The starting design is an antibody Fv that lies across the β-strands of its target, the probable U6 snRNA-associated Sm-like protein LSm6.

Target: MTTTTTTSNTSNNSNAQFNFFKMCIGRPVVVKLNNGVEYRGILEVVDGNMNIVMEQTEEYLNGQLKTKYGDCFLRGNNVLYISAQPRK

Starting design: VH: QVQLQQPGAELVKPGTSMKLSCKASGYTFTLENIHWVKQRPGQGLEWIGMIDPRHGFTKYNENFKSKATLTVDKSSSTAYMQFSSLTSEDSAVYYCVRFARHYPSSKIDEDYWGQGTTLTVSS VL: DIVLTQSPASLAVSLGQRATISCRASESLYEVVITFTHWYQQKPGQPPKLLIFRDTYLSSGIPVRFSGSGSRTDFTLTINPVEADDVATYYCHQSLFLIYTFGSGTKLEIK

This is the structural model for those sequences.
């Protein structure tokens, strides 16, 4: 499953976006930050402010693994989007 | 059955280098990180570092970066910790560990600890 | 690195009484309803054994007289009632950002 967040300012779109994130709990995701860095790992928590807890987290830049963080917390204000991780 | 097997004891002279082994069995070696923990007699636990067996990626406690080098041999499912220049302060029990992953979305896995190698550095 | 400060260093408790062990982290270990603090028990000559993961969840086979609580930087292990089998050293542990640390340990003794 591959999906990105949609742009919307209606309550139905906000609910749909959050429901998508809830469906991804326990599954591999990519979290893209505003600064262009990607975090790949298993999504464990997402809240209404896009604060995120992930496990087995790896930091990628330009498709290249840069480091590993394991258990990782990301502040929602830095998150650009969350998408399902492609199967490999 | 997941097991991490370590030699029980090693006796070495100061100033030498030494490689401790940790042989894993009962799971796919490349799927989980191996961690190392030091414990001096009557003292607490000190995390040394970890290695990801897939690519050899490592992270270290800053206090151990100049003392220890972590490696793996994927063909034998064995993790190693190499010491630089041993001193009496390195006398301790050294554990290899596969830590559980602790999240509500998955079944709780268990920790698997080696039995520890007692390293004695004696002049 | 996140420093874990454990107190007391040793504790003597009568059988049947409550023991309380504290762990303070130099940075918050509670984010988005997840805690990154764990508790271990270690008896002499044995590797540590996981008691409690993520502050409040009992590991498999651990009796309910062990419990954890806490928030942000302050975490507590409670043993109630204390039994003879509980003579051991107890460590708090944190797992955030793949740089692990342990508290200094608390030795529990009877009487």
């Amino acid at each position: 499953m591959t999906t990105t967040t949609t742009t919307s300012n209606t309550s139905n779109n906000s609910n749909a976006q959050f429901n998508f994130f809830k469906m991804c709990i326990g599954r591999p995701v990519v979290v893209k930050l505003n600064n262009g860095v990607e975090y790949r790992g298993i999504l464990e928590v997402v809240d209404g402010n896009m604060n995120i807890v992930m496990e087995q987290t790896e930091e990628y830049l330009n498709g290249q693994l840069k480091t590993k963080y394991g258990d990782c917390f990301l502040r929602g204000n830095n998150v650009l989007y969350i998408s399902a991780q492609p199967r490999k | 059955q997941v097991q991490l097997q370590q030699p029980g004891a090693e006796l070495v002279k100061p100033g030498t280098s030494m490689k401790l082994s940790c042989k894993a069995s009962g799971y796919t070696f490349t799927l989980e990180n191996i961690h190392w923990v030091k414990q001096r007699p009557g003292q607490g636990l000190e995390w040394i570092g970890m290695i990801d067996p897939r690519h050899g990626f490592t992270k270290y406690n800053e206090n151990f970066k100049s003392k220890a080098t972590l490696t793996v041999d994927k063909s034998s499912s064995t993790a190693y910790m190499q010491f630089s220049s041993l001193t009496s302060e390195d006398s301790a029990v050294y554990y290899c560990v596969r830590f559980a992953r602790h999240y509500p979305s998955s079944k709780i896995d268990e920790d698997y600890w080696g039995q520890g190698t007692t390293l004695t550095v004696s002049s | 690195d996140i420093v874990l400060t454990q107190s007391p260093a040793s504790l003597a408790v009568s059988l049947g009484q409550r023991a309380t062990i504290s762990c303070r982290a130099s940075e918050s270990l509670y984010e988005v309803v997840i805690t990154f603090t764990h508790w271990y028990q270690q008896k002499p000559g044995q590797p540590p054994k996981l008691l409690i993961f993520r502050d409040t969840y009992l590991s498999s086979g651990i009796p309910v007289r062990f419990s954890g609580s806490g928030s942000r930087t302050d975490f507590t292990l409670t043993i109630n009632p204390v039994e003879a089998d509980d003579v051991a050293t107890y460590y708090c542990h944190q797992s955030l950002f793949l740089i692990y640390t342990f508290g200094s340990g608390t030795k529990l003794e009877i009487k």

All structures and outcomes here are computed, and none has been checked by experiment. Numbering runs sequentially along each chain; H: and L: mark the antibody's heavy and light chains, and unprefixed residues belong to the target.

CDR-L1 covers a hydrophobic patch around Val45, Val53 and Phe73, while CDR-L3 forms backbone hydrogen bonds with Tyr69 and Asp71. CDR-H2 gathers around Lys68, and CDR-H3 rests on a polar surface comprising Glu44, Glu55, Gln56 and Asp71. This design is the first baseline.

Trial 1, L:S95D, is predicted to diminish binding. L:Ser95 in CDR-L3 hydrogen-bonds to Asp71, whereas the aspartate finds no stable partner, probably because the two carboxylates repel. The antibody shifts, giving H:Arg101 a salt bridge to Asp71 but costing H:Asp52 its salt bridge to Lys68.

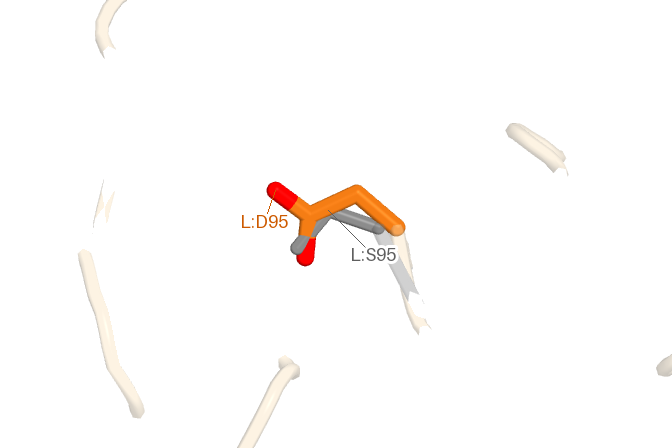
L:S95D is shown with the old binder laid onto the new pose, in the close-up colours of gray for old side chains, orange for new and blue for target residues, though none of those is near enough to draw here. The close-ups each come from a single predicted structure, whose polar contacts are dashed; the discussion ignores those that don't recur across predictions.

Trial 2 combines H:D52E and H:R101N, and the modelled interaction gets much weaker. In the baseline, H:Asp52 of CDR-H2 pairs with Lys68, and H:Arg101 of CDR-H3 lies against Gln56 and hydrogen-bonds to it. Lengthening one side chain and shortening the other could disturb both contacts, but the variant cannot be placed reliably, and this trial does not separate the two effects.

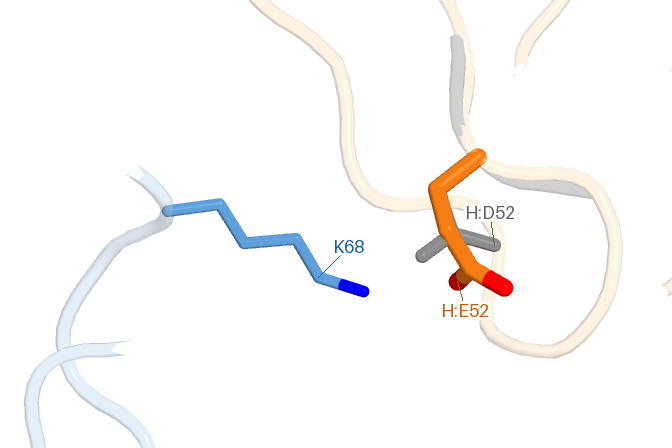
H:D52E is shown beside Lys68, with the variant laid onto the earlier pose.

Trial 3, H:S105R, gives a far poorer predicted binder. H:Ser105 in CDR-H3 hydrogen-bonds to Glu44. Arginine might seem a natural partner for that acid, yet no dependable binding arrangement emerges. Its long side chain may not fit where serine does.

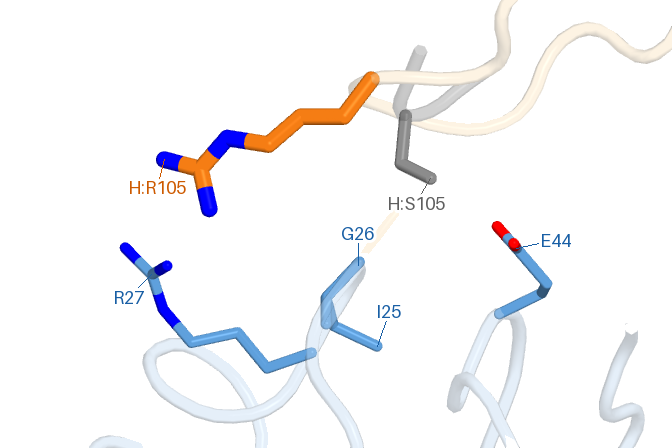
H:S105R is shown with Ile25, Gly26, Arg27 and Glu44.

In trial 4, H:S105N is expected to reduce affinity sharply. Asparagine could in principle replace the serine's hydrogen bond to Glu44, but the placement is again uncertain. Since even this modest enlargement is costly, limited room seems a likelier explanation than charge.

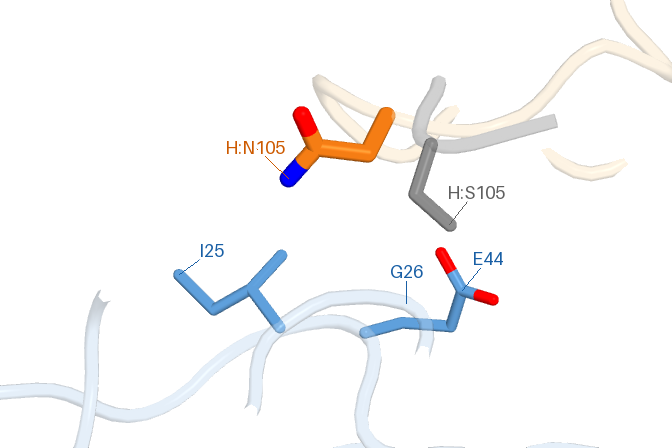
H:S105N is shown with Ile25, Gly26 and Glu44.

With L:E31L in trial 5, the antibody is less likely to bind, by the model. L:Glu31 in CDR-L1 rests on Phe73 and forms a salt bridge with Arg75. Leucine gives up that bridge and touches both Val53 and Phe73, a seemingly suitable hydrophobic pairing. However, the antibody moves and H:Asp52 loses Lys68, so the cost may lie in this wider rearrangement.

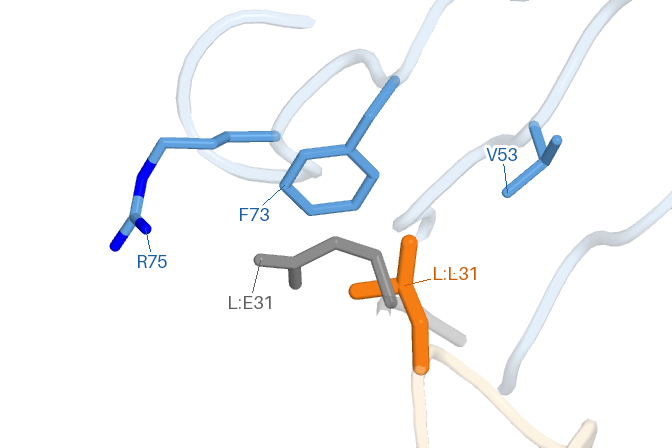
L:E31L is shown with Val53, Phe73 and Arg75.

Trial 6, H:F57L, leaves predicted binding essentially unchanged. H:Phe57 in CDR-H2 sits against Thr67 and Lys68; leucine keeps these contacts and also reaches Leu65, while H:Asn33 gains a hydrogen bond to Lys68. A nonpolar side chain apparently suffices, aromatic or not. With no clear advantage, the substitution is not kept.

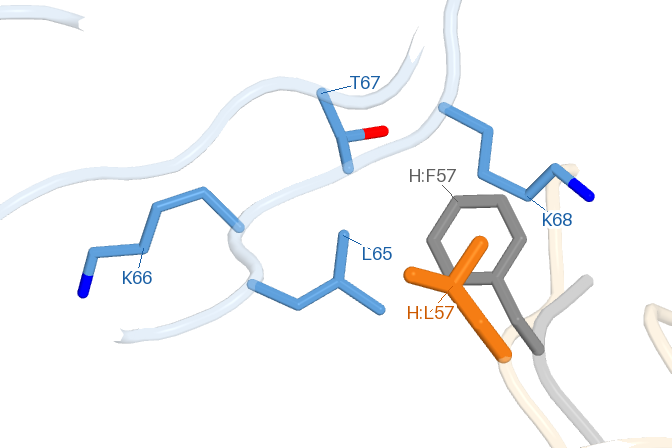
H:F57L is shown with Leu65, Lys66, Thr67 and Lys68.

Trial 7, L:F97I, is predicted to diminish binding severely. L:Phe97 in CDR-L3 nestles against Tyr69, Cys72 and Phe73 while its backbone bonds to that of Asp71. With isoleucine, the model finds no convincing way to seat the antibody. A shorter, β-branched side chain probably cannot reproduce the ring's broad contact, so hydrophobicity alone seems insufficient here.

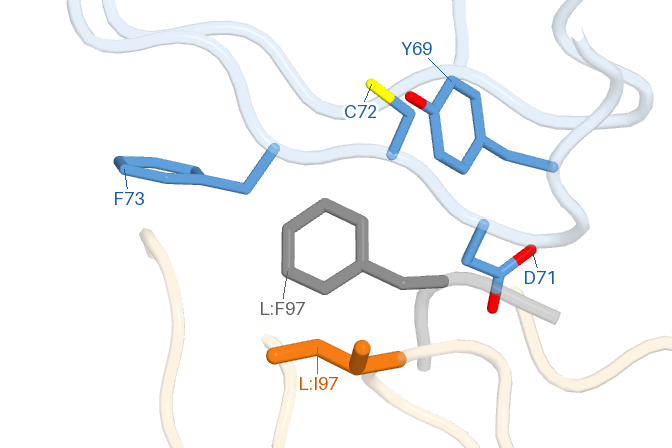
L:F97I is shown with Tyr69, Asp71, Cys72 and Phe73.

Trial 8 pairs L:L96F with L:L98G, yielding a much poorer predicted binder. L:Leu96 only grazes Asp71, Cys72 and Phe73, whereas L:Leu98 lies along Lys68, Tyr69 and Gly70 and makes a backbone hydrogen bond with Tyr69. Glycine removes that side chain and may loosen the loop, while phenylalanine may crowd it. The variant's position is unresolved, and neither substitution can be blamed individually.

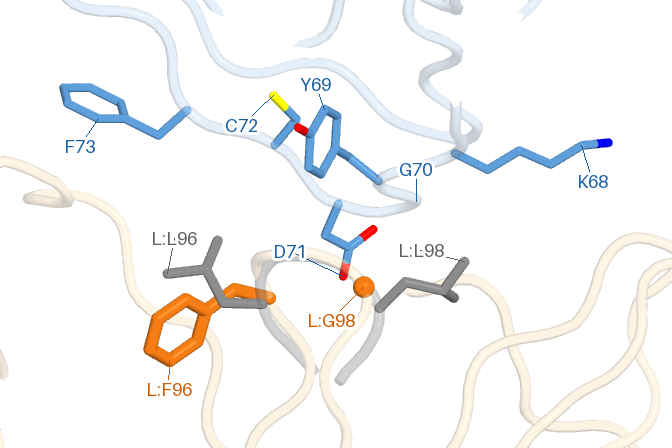
L:L96F and L:L98G are shown along the stretch from Lys68 to Phe73, with the variant laid onto the earlier pose.

In trial 9, L:V32S makes the modelled interaction weaker. L:Val32 in CDR-L1 fits among Val45, Asp47, Asn51 and Val53, but the smaller, polar serine holds no lasting contact. The antibody shifts, and the hydrogen bonds from H:Lys59 to the Lys68 backbone and from H:Tyr103 to Asp71 disappear. The valine's nonpolar contact thus appears to help position the whole Fv.

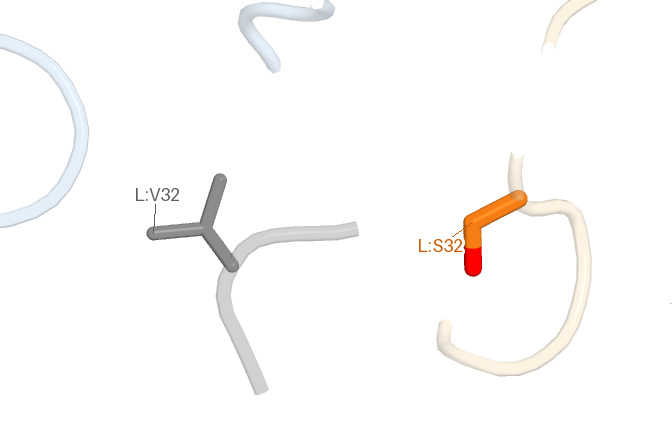
L:V32S is shown with the old binder laid onto the new pose and no target residue near enough to draw.

Trial 10 makes H:D52E alone, which is expected to reduce affinity. H:Asp52 bridges to Lys68 while lying near the like-charged Glu58. Glutamate keeps the charge, but its extra methylene may misalign the bridge or worsen the repulsion; the structure is too uncertain to say. The predicted loss is milder than in trial 2, suggesting that H:R101N added to the cost there.

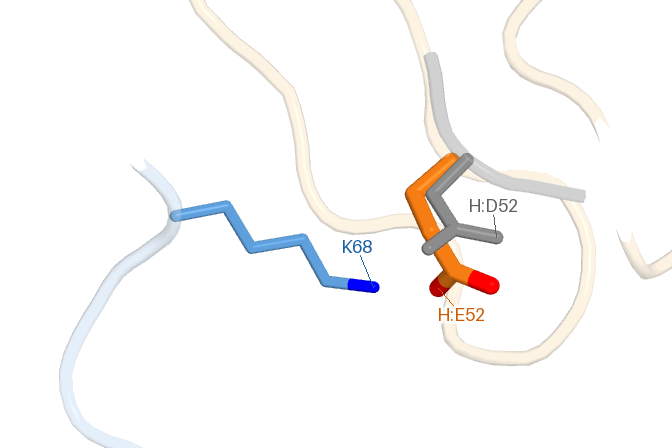
H:D52E is shown next to Lys68, with the variant superimposed on the earlier pose.

Trial 11 joins L:S95D and L:F97I, and the design is far less likely to bind, by the model. It replaces both the serine that bonds to Asp71 and the ring that meets Tyr69, Cys72 and Phe73, and no trustworthy arrangement results. Each substitution was unfavorable alone, and there is no sign that they compensate for each other.

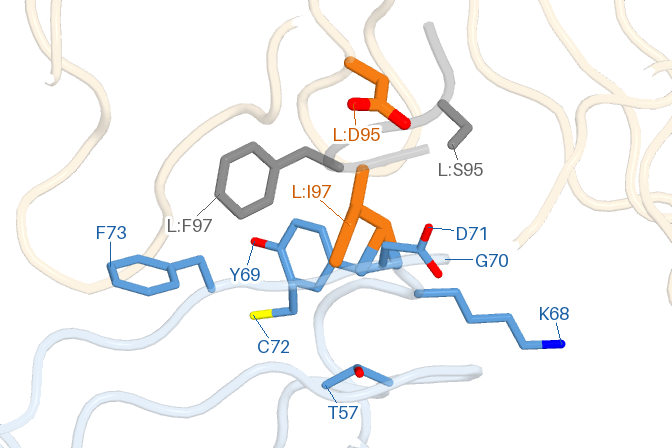
L:S95D and L:F97I are shown with Thr57 and the stretch from Lys68 to Phe73.

Trial 12, L:E31A, is predicted to boost binding. Alanine retains the glutamate's contact with Phe73 and gives up the salt bridge to Arg75, which is evidently dispensable. One possibility is that removing a charge beside the hydrophobic patch helps, provided the antibody stays in place, as it did not with leucine. This variant becomes the baseline.

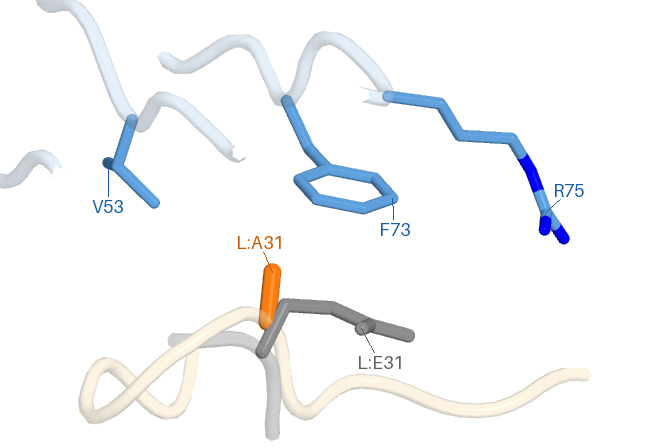
L:E31A is shown with Val53, Phe73 and Arg75.

With H:R101N and H:S106H in trial 13, the modelled interaction gets far weaker. In the new baseline, H:Arg101 forms a salt bridge with Glu55 and rests on Gln56, while H:Ser106 just brushes Glu55. Asparagine lacks arginine's charge and reach, and histidine adds bulk to the same loop. Either could matter, and the variant settles into no clear position. L:Ala31 remains the only retained change.

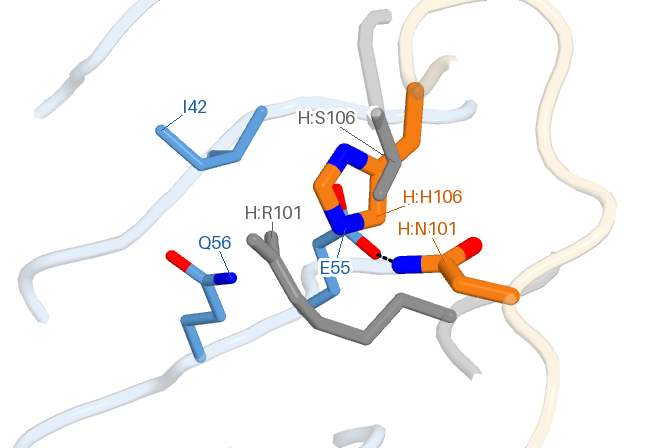
H:R101N and H:S106H are shown with Ile42, Glu55 and Gln56.

Trial 14 introduces L:A31Y and L:S95R, together expected to enhance affinity. Tyrosine, like alanine, contacts Phe73, and its ring may suit that aromatic neighbor. Arginine loses the serine's hydrogen bond and only skims Asp71, although its positive charge may suit the acidic surroundings. L:Leu96 now lies against Phe73 and L:Phe97 adds a backbone bond to Tyr69, while L:Phe36 loses contact with Asp71. The credit cannot be divided between the substitutions, and both enter the baseline.

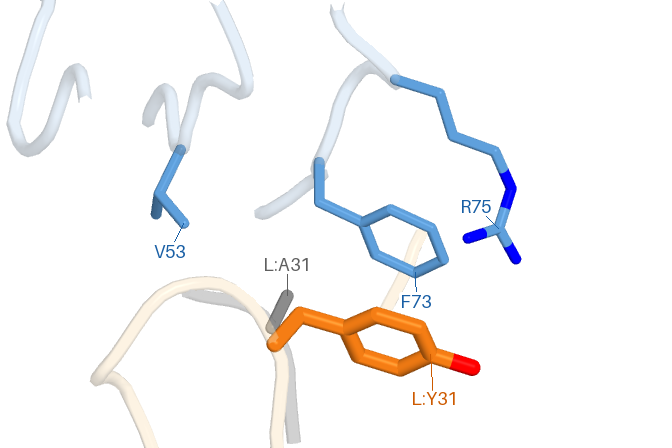
L:A31Y is shown with Val53, Phe73 and Arg75.

Trial 15, H:S105G, makes little difference to expected affinity. In this baseline H:Ser105 touches Gly26 and hydrogen-bonds to Glu44 and Glu55. Glycine loses these contacts and L:Ile34 leaves Val45, but H:Tyr103 gains contact with Ile42 and a hydrogen bond to Gln56, perhaps compensating. Alongside the arginine and asparagine results, this suggests that small size matters more than the hydroxyl. The serine stays.

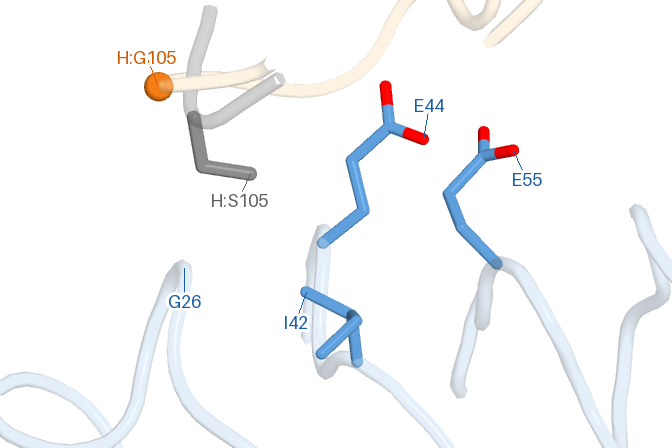
H:S105G is shown with Gly26, Ile42, Glu44 and Glu55.

The best design is that of trial 14, carrying L:E31Y and L:S95R relative to the start. It is a much better predicted binder than the starting Fv, though confidence in its modelled interface is only moderate.

Final design: VH: QVQLQQPGAELVKPGTSMKLSCKASGYTFTLENIHWVKQRPGQGLEWIGMIDPRHGFTKYNENFKSKATLTVDKSSSTAYMQFSSLTSEDSAVYYCVRFARHYPSSKIDEDYWGQGTTLTVSS VL: DIVLTQSPASLAVSLGQRATISCRASESLYYVVITFTHWYQQKPGQPPKLLIFRDTYLSSGIPVRFSGSGSRTDFTLTINPVEADDVATYYCHQRLFLIYTFGSGTKLEIK

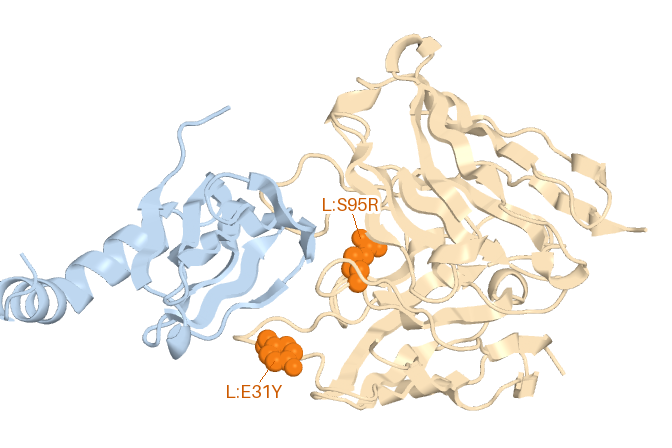
The final complex is shown with the target in pale blue, the binder in pale orange and the side chains of L:E31Y and L:S95R as orange spheres.

Against this target, the predictions favor nonpolar cover for Val45, Val53 and Phe73, supplied chiefly by L:Val32 and the aromatic L:Phe97, together with backbone pairing from L:Phe97 and L:Leu98 to Tyr69 and Asp71. At L:31 they favor alanine, or tyrosine accompanied by L:Arg95, over glutamate or leucine. On the heavy chain, they favor a short acid at H:52 facing Lys68 and a small residue at H:105 beside Glu44; H:57 accepts phenylalanine or leucine. H:Arg101 and L:Leu98 seem worth keeping, although each was changed only in combination. The predictions argue against an acid at L:95 near Asp71, a small polar residue at L:32, isoleucine in place of the ring at L:97, and longer side chains at H:52 or H:105, even when their charge looks complementary.